The site on this Actinomycetota 3-oxoadipate enol-lactonase/4-carboxymuconolactone decarboxylase poses a problem of mixed chemistry. Acidic and basic side chains sit close together on its helices, and a nearby loop places an aromatic ring beside more charges. A binder has to cover the nonpolar surface without leaving polar groups stranded. All structures and binding outcomes described here are computed, and none is measured.

Target sequence: MTTSPPRPAGDGRSDGERYDQGMRVRREVLSDSHVDRAIAGTTPSTADFQDLITRYAWGEIWTRPGLDRRSRSIAVLSSMIALGHEEEFEMHVHAALRNGLTPDEIVEVILQSAIYAGVPAANTAFRLARPILDQARDFD

Starting minibinder, 66 residues: PVTDEEILREIFGVESTLELTDSERKIFDKFATFGPRFKTVEELKKKFSDDMDEVEELKRERDARR

Each round mutates the binder that is the running best at that point, beginning with this one.

## Round 1: Thr33

The mutation is threonine 33 to methionine, in the binder's second helix. The threonine hydrogen-bonds to target His94 and rests against both it and Leu97. Against the running best, the variant loses on predicted affinity. Methionine keeps only the Leu97 contact, and the missing hydroxyl bond is a likely cause.

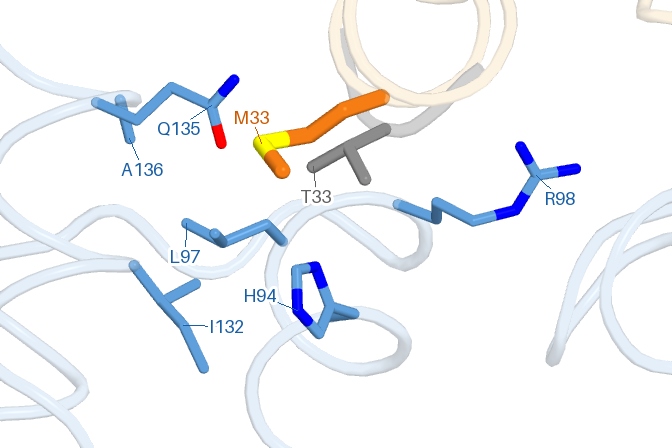
Threonine 33 to methionine, with the old side chain gray, the new one orange and target residues, including His94 and Leu97, blue. Here and below, any dashes link polar atoms that lie close in one sampled model; some don't hold up in repeat predictions, and the text doesn't count them.

## Round 2: Lys47

Next is lysine 47 to arginine, in the third helix, where the lysine lies against target Phe139. The binder is predicted to hold on about as tightly as the running best does. Arginine makes the same contact, so the two long, positive side chains seem interchangeable. Lysine stays.

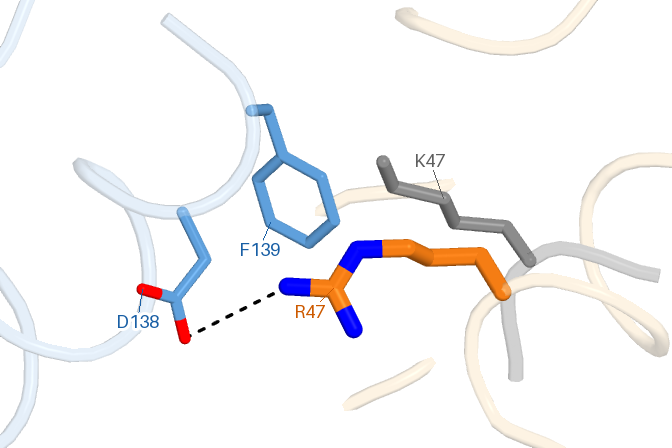
Lysine 47 to arginine, beside target Asp138 and Phe139.

## Round 3: Asp4

This round changes aspartate 4 to histidine, in the first helix. The aspartate forms a salt bridge with target Arg98 and, despite their like charges, sits against target Asp32 and hydrogen-bonds to its backbone. When histidine is introduced, predicted binding declines sharply. No reliable bound arrangement emerges, which suggests that the carboxylate helps position the binder.

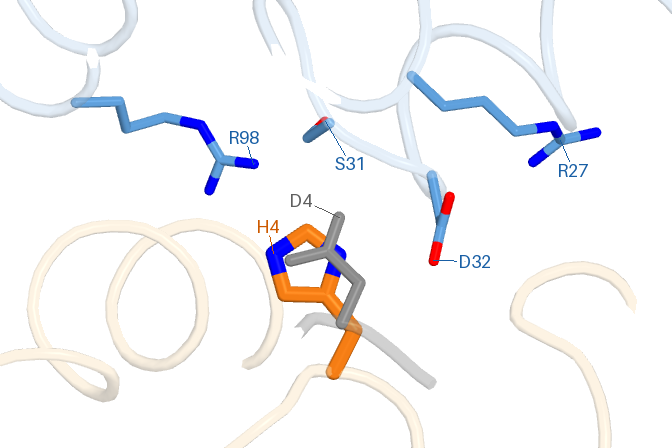
Aspartate 4 to histidine, near target Asp32 and Arg98.

## Round 4: Phe28

Phenylalanine 28 to tyrosine adds a hydroxyl to a second-helix ring that touches target Ser33. Should the binder carry it, affinity is expected to hold steady. The ring still meets Ser33, and the hydroxyl apparently finds no partner. The running best is unchanged.

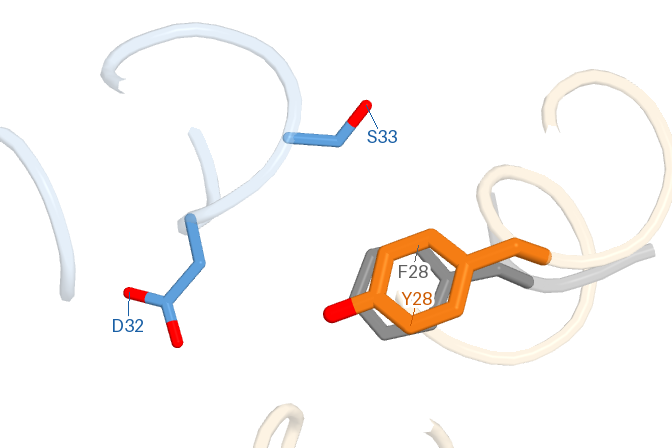
Phenylalanine 28 to tyrosine, beside target Asp32 and Ser33.

## Round 5: Asp4, Thr17 and Phe38

Three mutations arrive together: aspartate 4 to serine, threonine 17 to tyrosine and phenylalanine 38 to methionine. The aspartate pairs with target Arg98. The threonine, in a loop, touches target Asp32 and Ser33 and hydrogen-bonds to Asp36, while the phenylalanine, in another loop, meets target Phe139. Following these changes, the modelled complex is far less stable, and its geometry is uncertain. Losing the aspartate may be enough, but the effects cannot be separated.

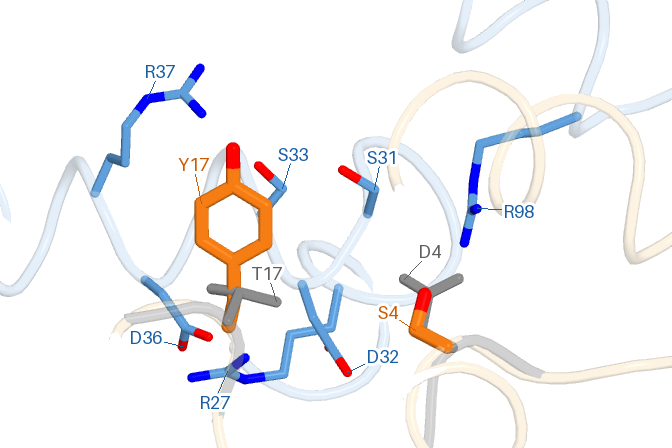
Threonine 17 to tyrosine and aspartate 4 to serine, overlaid on the earlier design's pose near target Asp32, Asp36 and Arg98.

## Round 6: Glu5

Glutamate 5 to lysine reverses a first-helix charge that only grazes target Asp32. Against the running best, the variant wins on predicted affinity and is carried forward. Lysine forms a salt bridge with Asp32, which probably outweighs its closeness to the positive target Arg27.

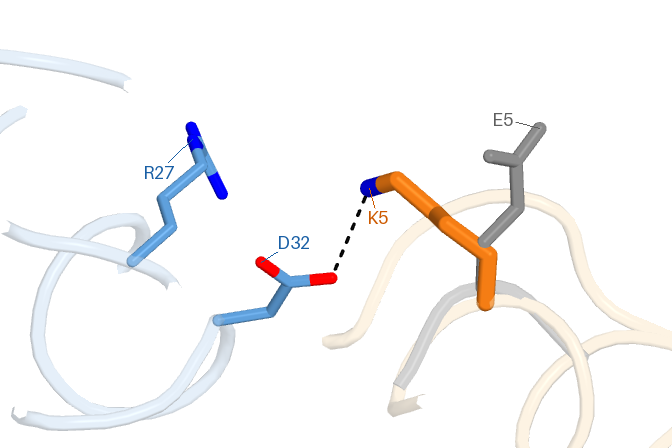
Glutamate 5 to lysine, near target Arg27 and Asp32.

## Round 7: Asp4, Leu18 and Phe34

This round combines aspartate 4 to asparagine, leucine 18 to alanine and phenylalanine 34 to methionine. The aspartate bridges to target Arg98, and the loop leucine covers target Asp36 and Ala40. The second-helix phenylalanine nestles among target Leu97, Gln135, Ala136 and Phe139. The binder is predicted to hold on far more loosely than the running best does. It cannot be placed reliably, plausibly because a charge and nonpolar bulk disappear together.

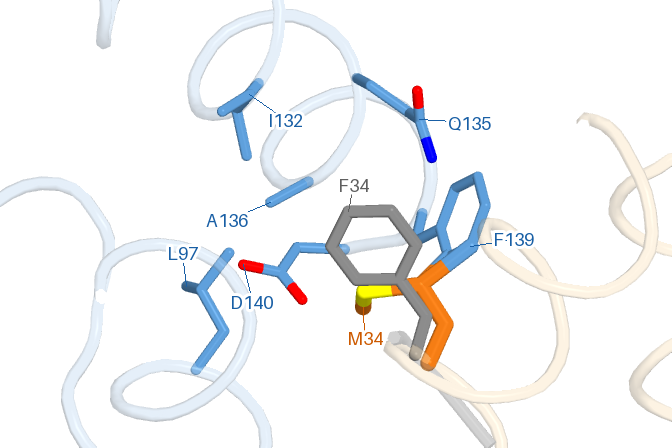
Phenylalanine 34 to methionine, among target Leu97, Gln135, Ala136 and Phe139.

## Round 8: Phe28, Thr33 and Phe48

The mutations are phenylalanine 28 to tyrosine, threonine 33 to methionine and, in a loop, phenylalanine 48 to glutamate. On the target, the first old residue touches Ser33, the second His94 and Leu97, and the third Phe139. When all three are introduced, computed binding declines steeply, leaving no trustworthy pose. Swapping a ring for a charge may compound the cost already seen for methionine.

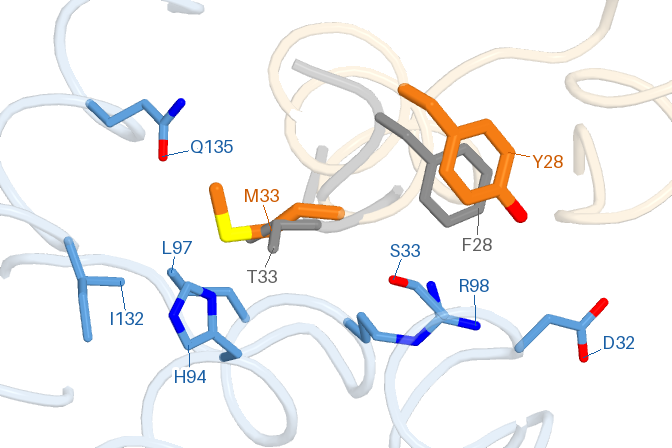
Threonine 33 to methionine and phenylalanine 28 to tyrosine, near target Ser33, His94 and Leu97.

## Round 9: Leu18, Phe34 and Phe38

Here the changes are leucine 18 to aspartate, phenylalanine 34 to isoleucine and phenylalanine 38 to arginine. The leucine touches target Asp36 and Ala40. Both rings meet target Phe139, and the first also reaches Leu97, Gln135 and Ala136. Should the binder carry this set, its affinity is expected to fall.

The aspartate makes no lasting contact, and the isoleucine keeps only Ala136 and Phe139. The arginine bonds to the Phe139 backbone and pairs with target Asp140, but these gains seem too small to repay the lost packing.

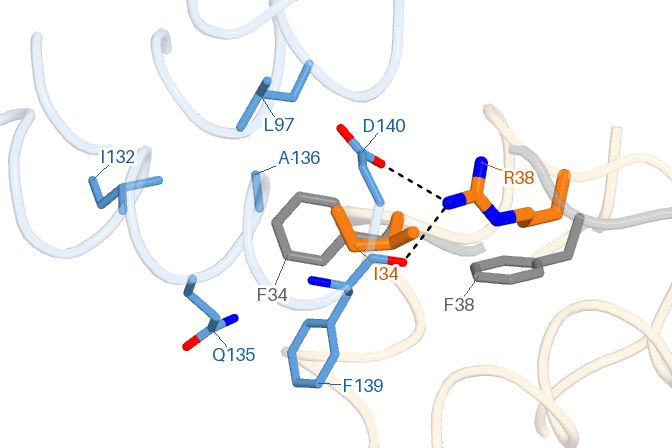
Phenylalanine 34 to isoleucine and phenylalanine 38 to arginine, near target Ala136, Phe139 and Asp140.

## Round 10: Thr33

Threonine 33 to methionine returns alone, now with Lys5 in the binder. The threonine still engages target His94 and Leu97. Following the mutation, the modelled complex is less stable. Methionine touches target Leu97 and Gln135 but again gives up His94, strengthening the case that this hydrogen bond matters.

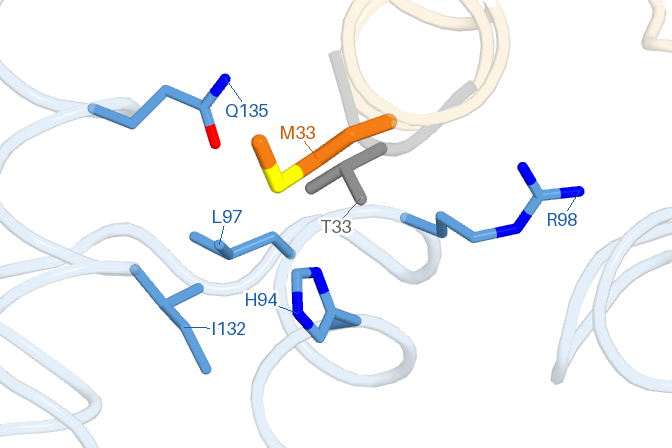
Threonine 33 to methionine, beside target His94, Leu97 and Gln135.

## Round 11: Phe38

Phenylalanine 38 to glutamate replaces a loop ring that leans on target Phe139. Against the running best, the variant ties on predicted affinity and is not kept. Glutamate still touches Phe139, and binder Leu44 now joins it, perhaps compensating for the ring.

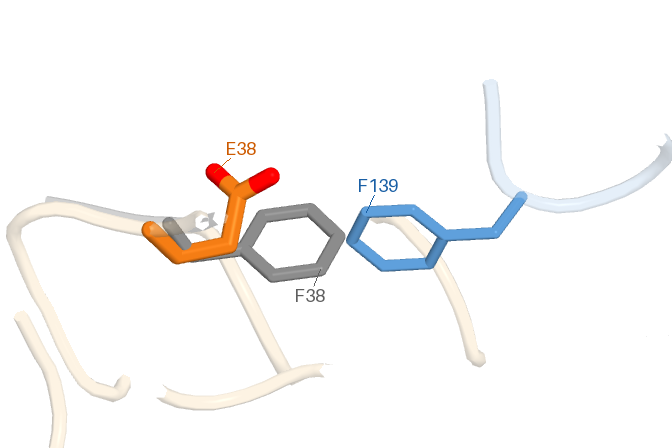
Phenylalanine 38 to glutamate, next to target Phe139.

## Round 12: Leu8, Phe28 and Lys47

This round brings leucine 8 to isoleucine, phenylalanine 28 to tyrosine and lysine 47 to valine. The first-helix leucine brushes target Asp32, and the ring meets target Ser33. The lysine now lies against target Asp138 and Phe139, bonding to the Asp138 backbone. The binder is predicted to hold on more tightly than the running best does, so all three are kept.

Isoleucine makes no persistent contact, tyrosine stays on Ser33, and valine retains only Phe139. These contacts do not explain the gain, and no single mutation can be credited.

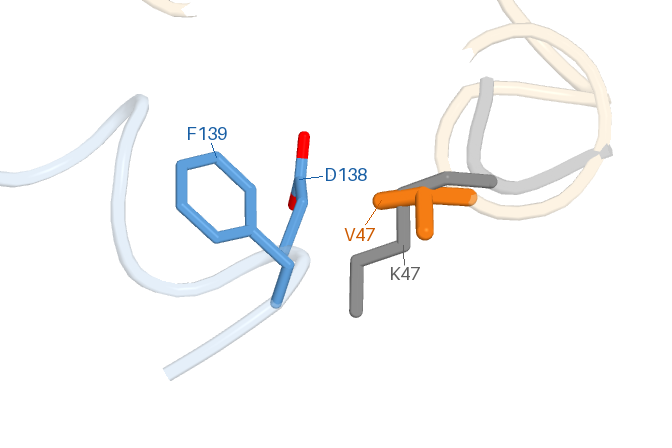
Lysine 47 to valine, beside target Asp138 and Phe139.

## Round 13: Arg65

Arginine 65 to alanine trims a fourth-helix residue that has no regular partner on the target. When it is introduced, predicted binding holds steady. Alanine has no partner either, as befits a position outside the interface. Arginine stays.

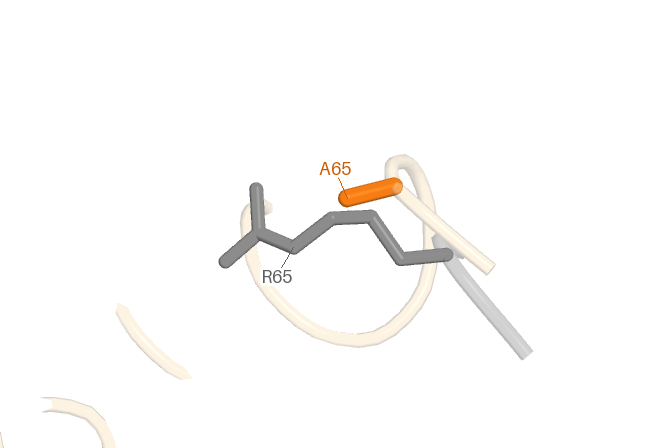
Arginine 65 to alanine, with no target residue near enough to draw.

## Round 14: Asp4

Aspartate 4 to proline alters the residue that engages target Arg98 and Asp32. Should the binder carry it, affinity is expected to fall a long way. No dependable pose results. Proline could disturb the helix, but the simpler inference is loss of the negative charge, which every replacement tried here shares.

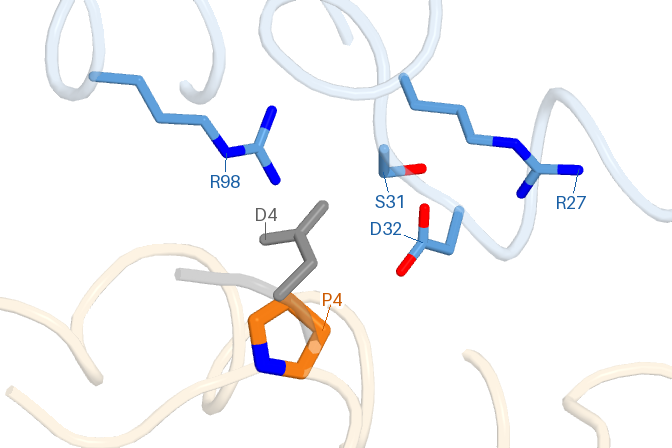
Aspartate 4 to proline, near target Asp32 and Arg98.

## Round 15: Phe48

Phenylalanine 48 to tyrosine modifies a loop ring resting on target Phe139. Following the mutation, the modelled complex is more stable, and the variant becomes the running best. Tyrosine lies against target Arg137 and hydrogen-bonds to the backbone of Gln135 and Arg137. These bonds probably supply the gain, even as binder Phe34 and Arg37 lose touch with Phe139.

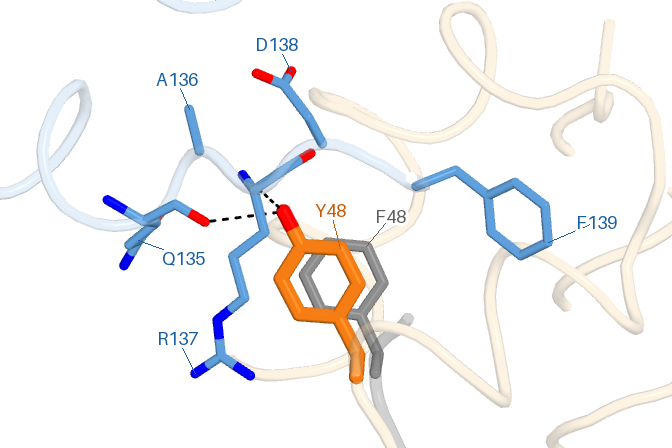
Phenylalanine 48 to tyrosine, beside target Gln135, Arg137 and Phe139.

## Round 16: Lys30

Lysine 30 to glutamate reverses a second-helix charge. The lysine touches target Gln135 and sits near the likewise positive target Arg137. The binder is predicted to hold on much more loosely than the running best does. Glutamate still touches Gln135 but gains no salt bridge, and binder Tyr48 loses its bonds to the target backbone. That indirect loss may explain why removing an apparent repulsion is so costly.

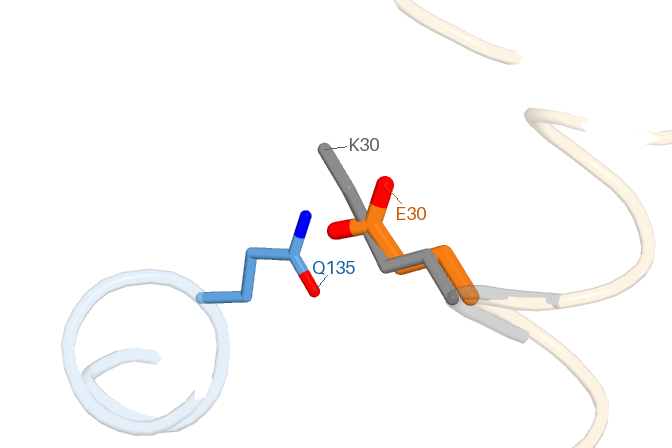
Lysine 30 to glutamate, next to target Gln135.

## Round 17: Thr17

Threonine 17 to asparagine changes the loop residue that touches target Asp32 and Ser33 and bonds to Asp36. When it is introduced, predicted binding declines. Asparagine keeps the hydrogen bond but leaves Asp32, while binder Leu18 and Arg25 lose their packing against target Ala40 and Arg37, respectively. Threonine's compact, branched shape may therefore matter alongside its bonding.

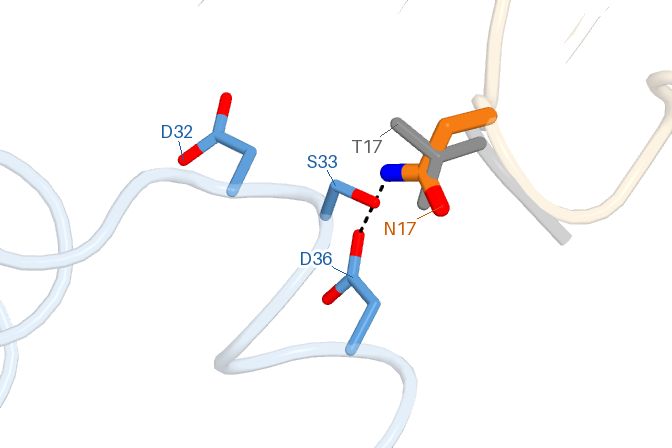
Threonine 17 to asparagine, near target Asp32, Ser33 and Asp36.

## What this target wants

The overall best is the round 15 design, predicted to bind far better than the start. It carries glutamate 5 to lysine, leucine 8 to isoleucine, phenylalanine 28 to tyrosine, lysine 47 to valine and phenylalanine 48 to tyrosine.

Final sequence: PVTDKEIIREIFGVESTLELTDSERKIYDKFATFGPRFKTVEELKKVYSDDMDEVEELKRERDARR

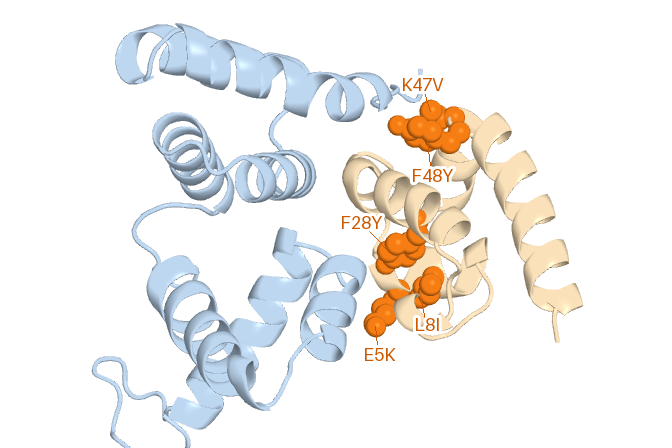
The final complex, with the target pale blue, the binder pale orange and side chains that differ from the start as orange spheres.

The predictions favor matched charges on the binder's first helix: aspartate at 4 for target Arg98, and lysine at 5 for target Asp32. They favor small hydrogen-bonding threonines at 17 and 33, facing target Asp36 and His94, and a tyrosine at 48 that reaches the target backbone at Gln135 and Arg137. The binder's bulky, nonpolar Leu18 and Phe34 look worth keeping, though they are only changed in combinations. Its Ile8, Tyr28 and Val47 are supported only as a set.

Binder positions 38 and 65 appear more forgiving, accepting glutamate and alanine respectively. The predictions argue against methionine at 33 and asparagine at 17, and most strongly against removing the carboxylate at 4 or replacing the lysine at 30 with glutamate.